An arginine sits on one strand of the glycine cleavage system H protein from Nitrospirota, its long, positively charged side chain next in line after an isoleucine and a leucine. This mix of charge and grease is part of the surface facing our binder, a 126-residue nanobody.

The target sequence, possibly one domain of the protein: MFPDTFLYTKDHEWVNVDDGGGCIVGVSQFAQESLGDIVYVEFPAVGAKVHRGDEIGELESTKATSPIYSPVNGTILRINDQLIARPDLVNNDPYGEGWIVSIMLETQEELDQLMDAKAYEAFVRGEGDD

The starting nanobody: QVQLQESGGGLVAAGGSLRLSCAASGNTSDILLMGWYRQAPGKERELVASILSDGITNYADSVKGRFTISRDNAKNTVYLAMASLKPEDTAVYYCAAISSSVNSYSPNPTLGYDYWGQGTQVTVSS

Predicted complex (target, then binder):
Amino acid sequence: MFPDTFLYTKDHEWVNVDDGGGCIVGVSQFAQESLGDIVYVEFPAVGAKVHRGDEIGELESTKATSPIYSPVNGTILRINDQLIARPDLVNNDPYGEGWIVSIMLETQEELDQLMDAKAYEAFVRGEGDD
Amino acid sequence: QVQLQESGGGLVAAGGSLRLSCAASGNTSDILLMGWYRQAPGKERELVASILSDGITNYADSVKGRFTISRDNAKNTVYLAMASLKPEDTAVYYCAAISSSVNSYSPNPTLGYDYWGQGTQVTVSS
């Protein structure tokens, strides 16, 4: 299930944007299911400038490590400190308390490159067919 | 710690102008983002404008073209130039800041500011 109001990347990040140009970023239900139990999250530095596609952090599960890529150009505003003690929130509540970073966007037009939930569901279904 | 002090509020006729100032003091070297929020009676606090330390700005749609946020890094002061004021702009205006040295659990980055001023009243008469 993919929240209708979020935007998505091909690398399985979601973006939840407010009217003020801030956005929250996490990984999708598909991504957390694919990785298994998350045991560690590596965060970017607060204040760092990021470009769309930059590796901004990592998720470590019991068997694998997966990069987190920035969905947008912007500046890292926050990291989710809860994930230091509770990385399992990425698995248990990926669209809520499992959020990872917040970013102040450079421009709203960047969002046009992201998938809506319908497009993302079709994208994920295509990956599963292979 | 960071302390924020707003000034420049007051009573102004519709169509008029005001300039708000927010002076930051204390450990200001880590301030990443400063912004202006406003709250009208019976309403929730809402973003007006924000400015990053490198000068990138954001504005609420309701104020675009009328308000300008700016920053004087040497004085650690942020300004809100308000033009073409409307009665709907009547509110308490708060300065707020995010510091790179403070963590937050809030999922809403524009409402998760670390420091807030006491507010300055802006009243726009018709």

Every structure and binding outcome here is computed, not measured. Positions run sequentially along each chain, with no antibody numbering scheme. Each candidate is compared with the parent sequence, the best design up to that point.

## Candidate 1: position 32

The edit is L to V at position 32 in CDR1, where leucine rests against the target's G47 and L77. The predicted association is strongly disfavored relative to the parent sequence, and no reliable binding arrangement emerges. Valine is shorter and branches near the backbone, so it probably cannot reach the same patch.

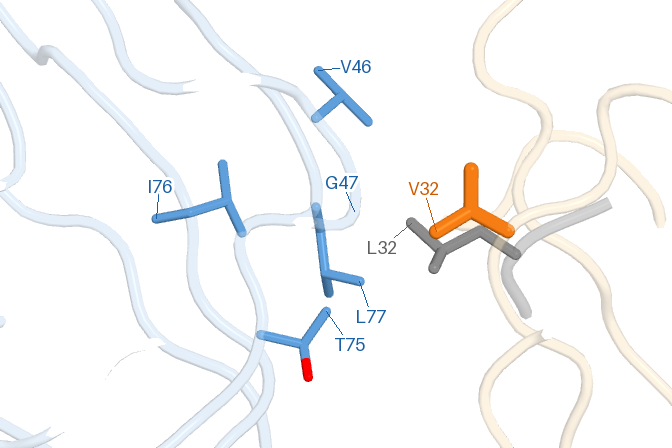
L to V at position 32, with the old side chain gray, the new one orange and target residues, including G47 and L77, blue. Here and below, any dashes link polar atoms that lie close in one sampled model; a bond that most other predictions lack is treated as absent in the text.

## Candidate 2: positions 33 and 58

This candidate combines L to R at position 33 in CDR1 with N to D at position 58 in CDR2. L33 packs against the target's M104, while N58 grazes its G20, G21 and M104. In silico, the pair should sharply lower affinity, and the binder's placement becomes uncertain. Both edits put charge near a nonpolar methionine, and either could be responsible.

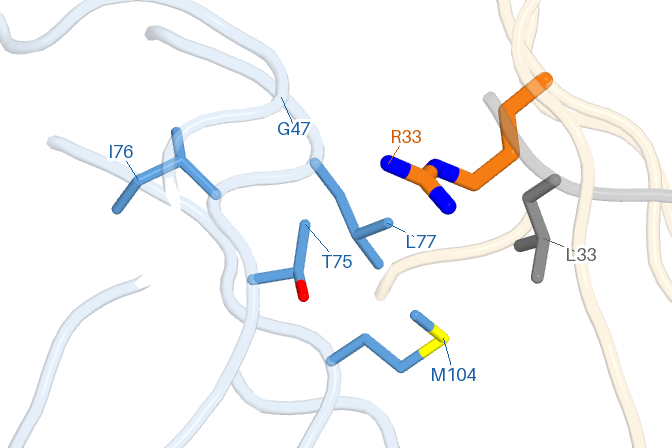
L to R at position 33, shown with target residues including L77 and M104.

## Candidate 3: position 106

In CDR3, S to F at position 106 replaces a serine that only brushes the target's W99. With phenylalanine introduced, predicted affinity holds about steady, and the edit is not kept. The ring skims the target's Q82 and W99, apparently finding nothing to nestle into.

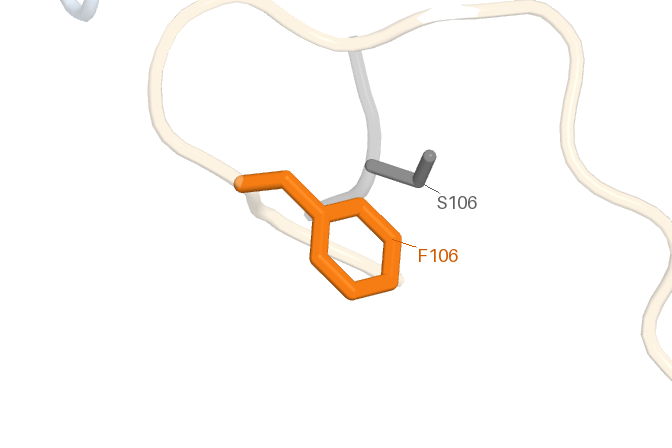
S to F at position 106, with no target residue close enough to draw.

## Candidate 4: position 112

G to T at position 112 changes a CDR3 glycine that has a backbone hydrogen bond with the target's R78. The computed binding call is essentially unchanged, so the parent sequence stays. Threonine keeps that bond, which suggests there is room for a side chain but little to gain from this one.

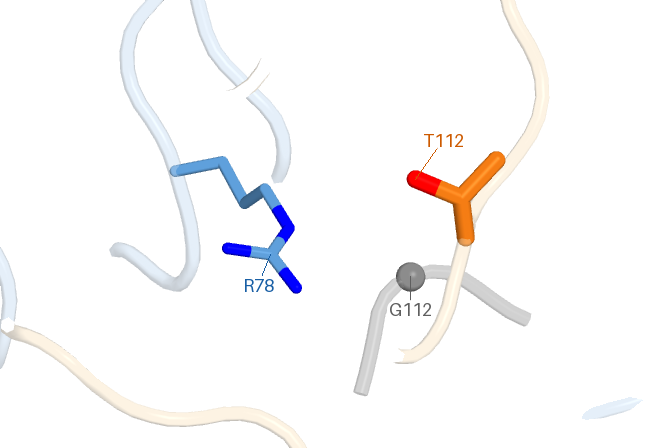
T in place of G at position 112, beside the target's R78.

## Candidate 5: position 112

G to E at position 112 replaces the same glycine, hydrogen-bonded to the target's R78. The predicted association is favored over the parent sequence, and E112 is carried forward.

The backbone bond persists, and the binder's S106 gains a backbone hydrogen bond with the target's W99. A long acidic side chain may suit the arginine's surroundings, but no salt bridge appears, so the contacts explain the gain only in part.

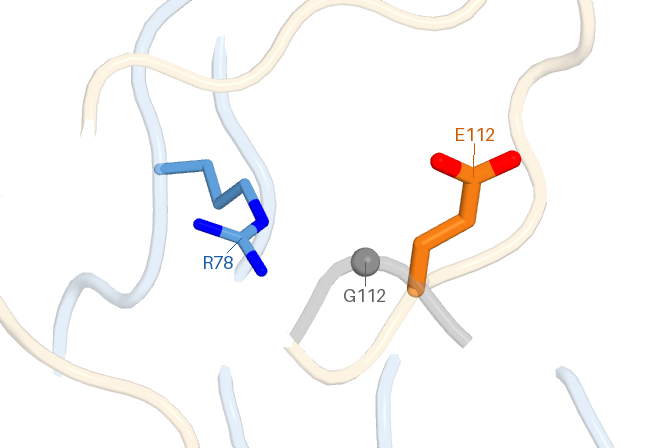
E in place of G at position 112, beside the target's R78.

## Candidate 6: positions 99 and 107

CDR3 takes S to D at position 99 and P to R at position 107. The serine lies at the fringe of the target's R78, and the proline at the fringe of its E97. In silico, the pair should raise affinity, and both edits join the parent sequence.

R107 packs against the target's E97 and forms a salt bridge with it, while D99 still only grazes R78. The binder's S104 gains hydrogen bonds with the target's D81, including one between backbones, and packs against its W99. The new charge pair is a plausible cause, but neither edit is tested alone.

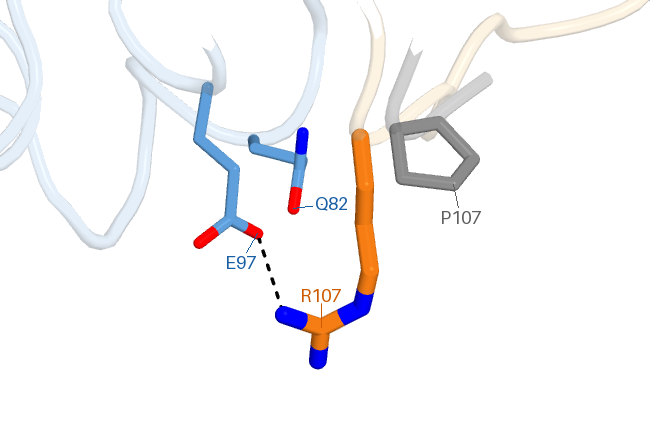
P to R at position 107, with the target's Q82 and E97.

## Candidate 7: position 112

E to D at position 112 shortens a glutamate that, in the current parent sequence, makes only glancing contact with the target's R78. With aspartate introduced, predicted affinity falls, so glutamate stays.

D112 has a backbone hydrogen bond with R78, and the binder's I98 and P109 gain packing. However, its S104 loses the backbone-to-backbone bond with the target's D81 and the packing on W99, and its S106 loses a bond with Q82. Charge alone is evidently not enough, and side-chain length may affect how the loop sits.

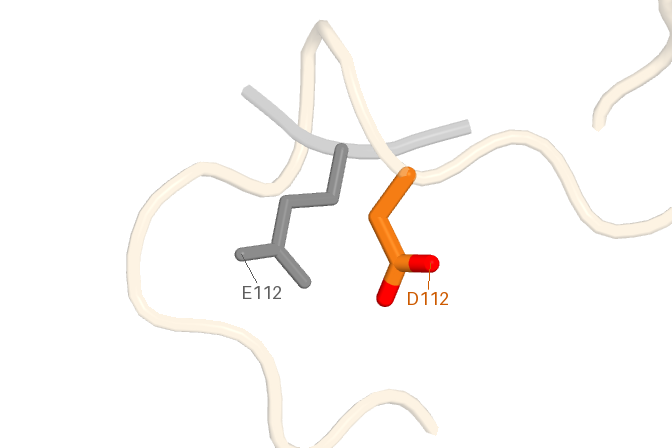
E to D at position 112, with no target residue near enough to show.

## Candidate 8: position 114

D to G at position 114 replaces the CDR3 aspartate that forms a salt bridge with the target's R78. The computed binding call is much weaker than for the parent sequence, with no dependable model of the complex. Losing the charge pair is the likely reason, though glycine may also loosen the loop.

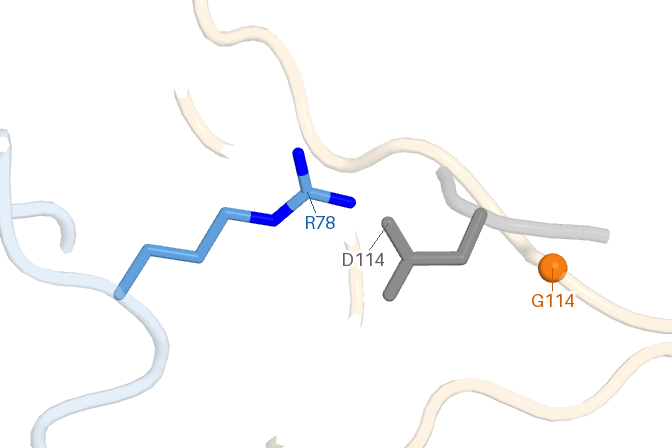
D to G at position 114, next to the target's R78.

## Candidate 9: position 52

L to K at position 52 changes a CDR2 leucine lying against the target's T75 and M104. The predicted association is heavily disfavored, and the binder finds no convincing position. Lysine probably fits poorly on this largely nonpolar patch, and the target's nearby K49 may repel it.

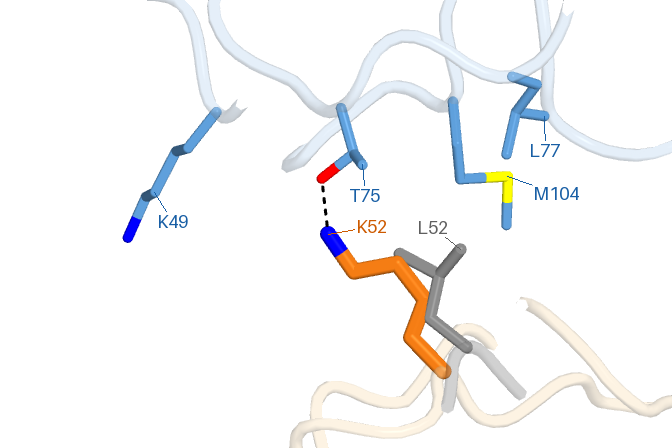
L to K at position 52, among the target's K49, T75, L77 and M104.

## Candidate 10: position 114

D to Q at position 114 puts a neutral amide in place of the aspartate paired with the target's R78. In silico, this should lower affinity substantially.

Q114 hardly reaches R78. The binder's N58 and P109 pick up contacts, but its S104, S106 and R107 each lose some. Since neither glycine nor glutamine substitutes, the negative charge looks like the important feature.

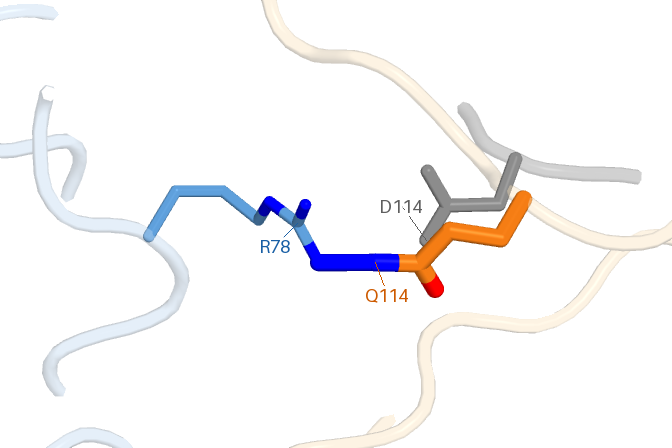
D to Q at position 114, next to the target's R78.

## Candidate 11: position 98

I to V at position 98 trims a CDR3 isoleucine that lightly touches the target's L77 and R78. With valine introduced, predicted affinity drops, and the edit is set aside.

V98 makes the same light contacts. The binder's N58 gains a hydrogen bond to the backbone of the target's G20, while its P109 loses packing against F6. The local contacts don't explain the drop, though isoleucine may help support the loop.

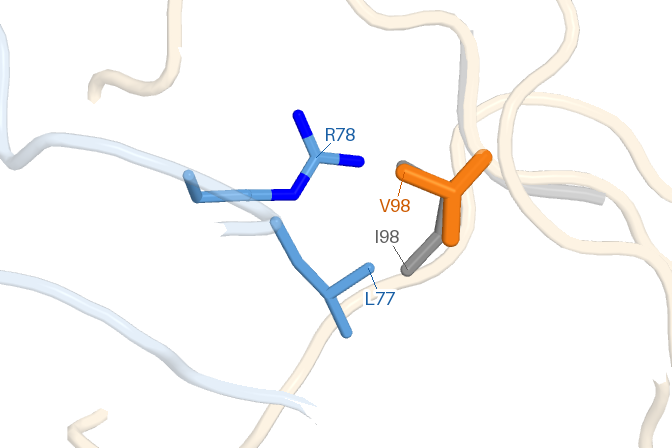
I to V at position 98, near the target's L77 and R78.

## Candidate 12: positions 32 and 112

L to V at position 32 comes with E to N at position 112. The leucine packs against the target's G47 and L77, and the glutamate skims its R78. The computed binding call is greatly weakened, and the docking is unreliable. V32 alone had the same effect on the starting design, so this says little about N112.

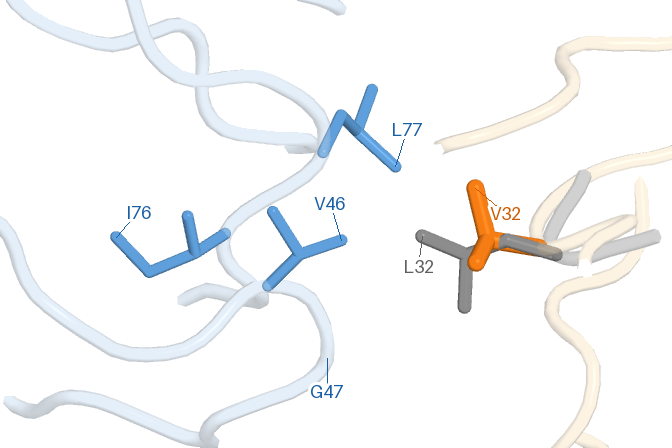
L to V at position 32, with the target's V46, G47, I76 and L77.

## Candidate 13: position 108

N to R at position 108 replaces a CDR3 asparagine in marginal contact with the target's W99. The predicted association is favored over the parent sequence, and R108 is kept.

The arginine only brushes the target's G96 and W99, while the binder's I98 now packs against R78. Direct contacts offer little explanation. Longer-range attraction to this acidic target is one possibility, and a small shift of the loop is another.

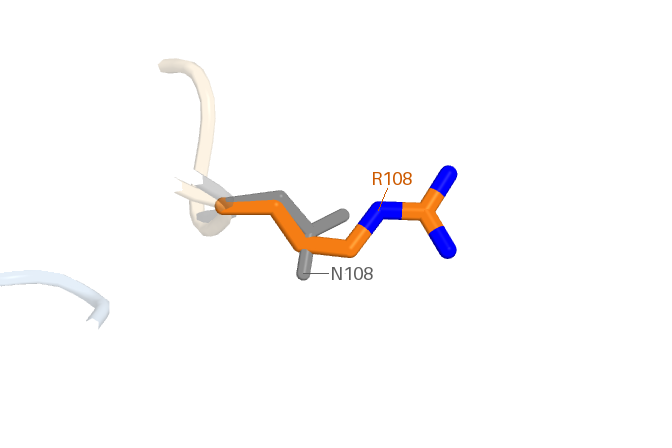
N to R at position 108, with no target residue close enough to draw.

## Candidate 14: positions 52 and 103

L to I at position 52 is paired with N to Y at position 103 in CDR3. The leucine packs against the target's M104, and the asparagine against its D81. In silico, the combination should lower affinity by a wide margin.

Both new residues keep those contacts, and Y103 adds a hydrogen bond to the backbone of D81. However, the binder's Y105 loses its packing on D81, and its P109 comes away from the target's G96. The tyrosine may crowd the loop, or isoleucine's branching may fit poorly, and the two cannot be separated.

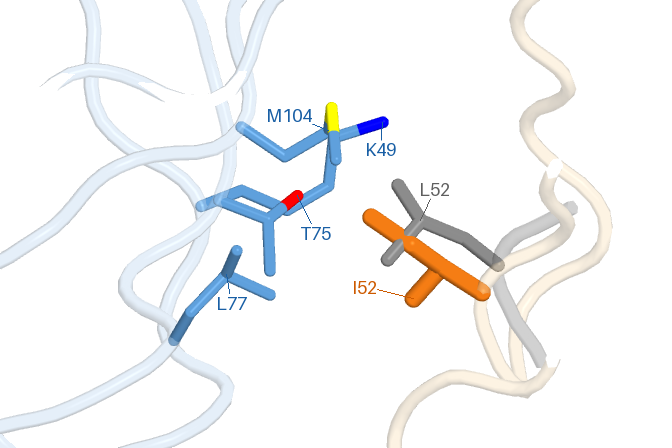
L to I at position 52, among the target's K49, T75, L77 and M104.

## Candidate 15: position 52

L to F at position 52 sets an aromatic ring where leucine meets the target's M104. With phenylalanine introduced, predicted affinity falls steeply, and no trustworthy complex emerges. Alongside the lysine and isoleucine candidates, this suggests that the site needs leucine's shape as well as its nonpolar character.

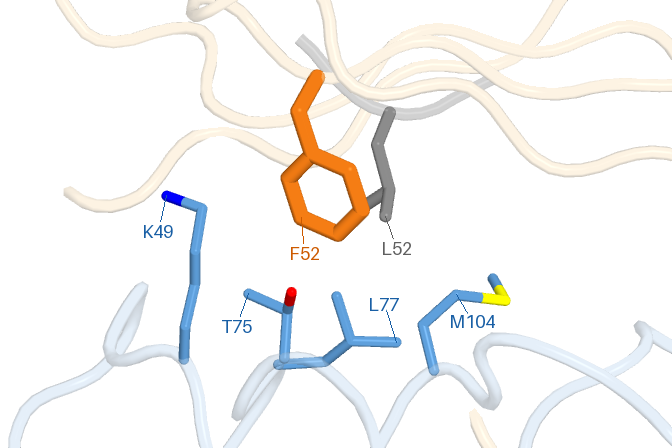
L to F at position 52, with the target's K49, T75, L77 and M104.

## Candidate 16: position 105

Y to W at position 105 enlarges a CDR3 side chain that lies against the target's D81 and Q82. The computed binding call is far weaker than for the parent sequence.

W105 keeps Q82 but loses D81. The binder's V102 gains a backbone hydrogen bond with the target's R78, but its L32 leaves G47, I98 stops packing on R78, and S104 loses its backbone-to-backbone bond with D81. Such scattered losses suggest that the larger ring shifts the whole binder.

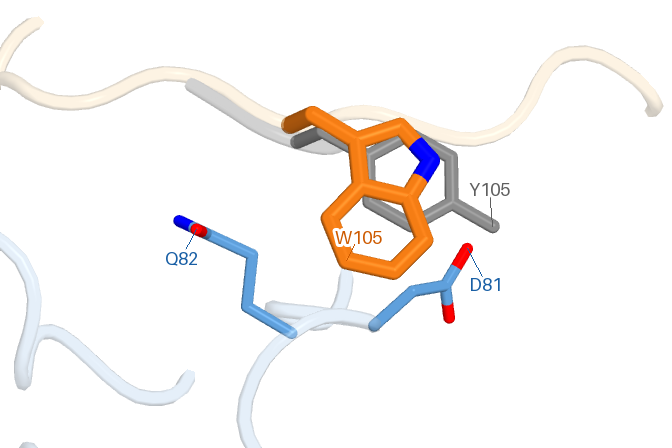
Y to W at position 105, against the target's D81 and Q82.

## Candidate 17: positions 109 and 111

CDR3 takes P to G at position 109 and L to I at position 111. The proline packs against the target's F6, W14 and G96 and has a backbone hydrogen bond with its N16, while the leucine rests on L77. The predicted association is disfavored, and neither edit is kept.

G109 only grazes the target's I24 and W99. I111 packs against its D18, G22, I24, L77 and S102, and gains a backbone hydrogen bond with D18. Meanwhile, the binder's N58 loses packing on G20, and its S104 and S106 lose packing on W99. Losing proline's contacts and rigidity may outweigh the isoleucine's gains, though neither edit is isolated.

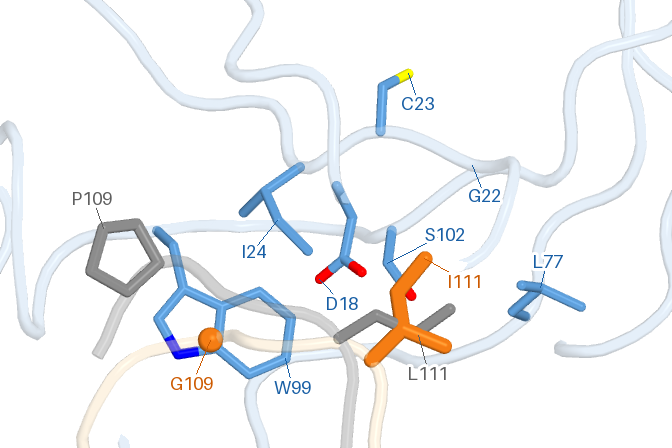
P to G at position 109 and L to I at position 111, with target residues including D18, I24, L77 and W99.

## What this target wants

The best design overall is candidate 13: QVQLQESGGGLVAAGGSLRLSCAASGNTSDILLMGWYRQAPGKERELVASILSDGITNYADSVKGRFTISRDNAKNTVYLAMASLKPEDTAVYYCAAIDSSVNSYSRRPTLEYDYWGQGTQVTVSS

It carries S to D at position 99, P to R at position 107, N to R at position 108 and G to E at position 112, all in CDR3. It is predicted to bind far better than the starting nanobody, with a confidently modelled interface.

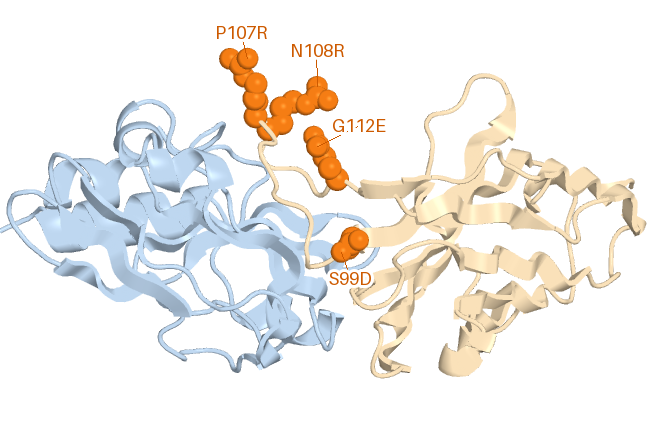
The final complex, with the target pale blue, the binder pale orange and the side chains that differ from the start as orange spheres.

The predictions favor leucines at binder positions 32, 33 and 52, covering the target's G47, L77 and M104, with the evidence clearest at 32 and 52. They also favor opposite charges at the target's charged residues, above all the binder's D114 against R78. The binder's R107 pairs with the target's E97, although it arrived together with D99, and the untested D54 pairs with K49.

Along CDR3, the models prefer I98 by the target's R78, Y105 on its D81 and Q82, and probably P109 against its F6 and W14, with the binder's S104 hydrogen-bonded to D81. They also prefer a long acidic side chain at 112 and arginine at 108, for less obvious reasons.

The predictions argue against shortening, enlarging or charging the leucine cluster, neutralizing position 114, or adding bulk at 105. A new contact at one position is worth little if the rest of the loop loses its fit.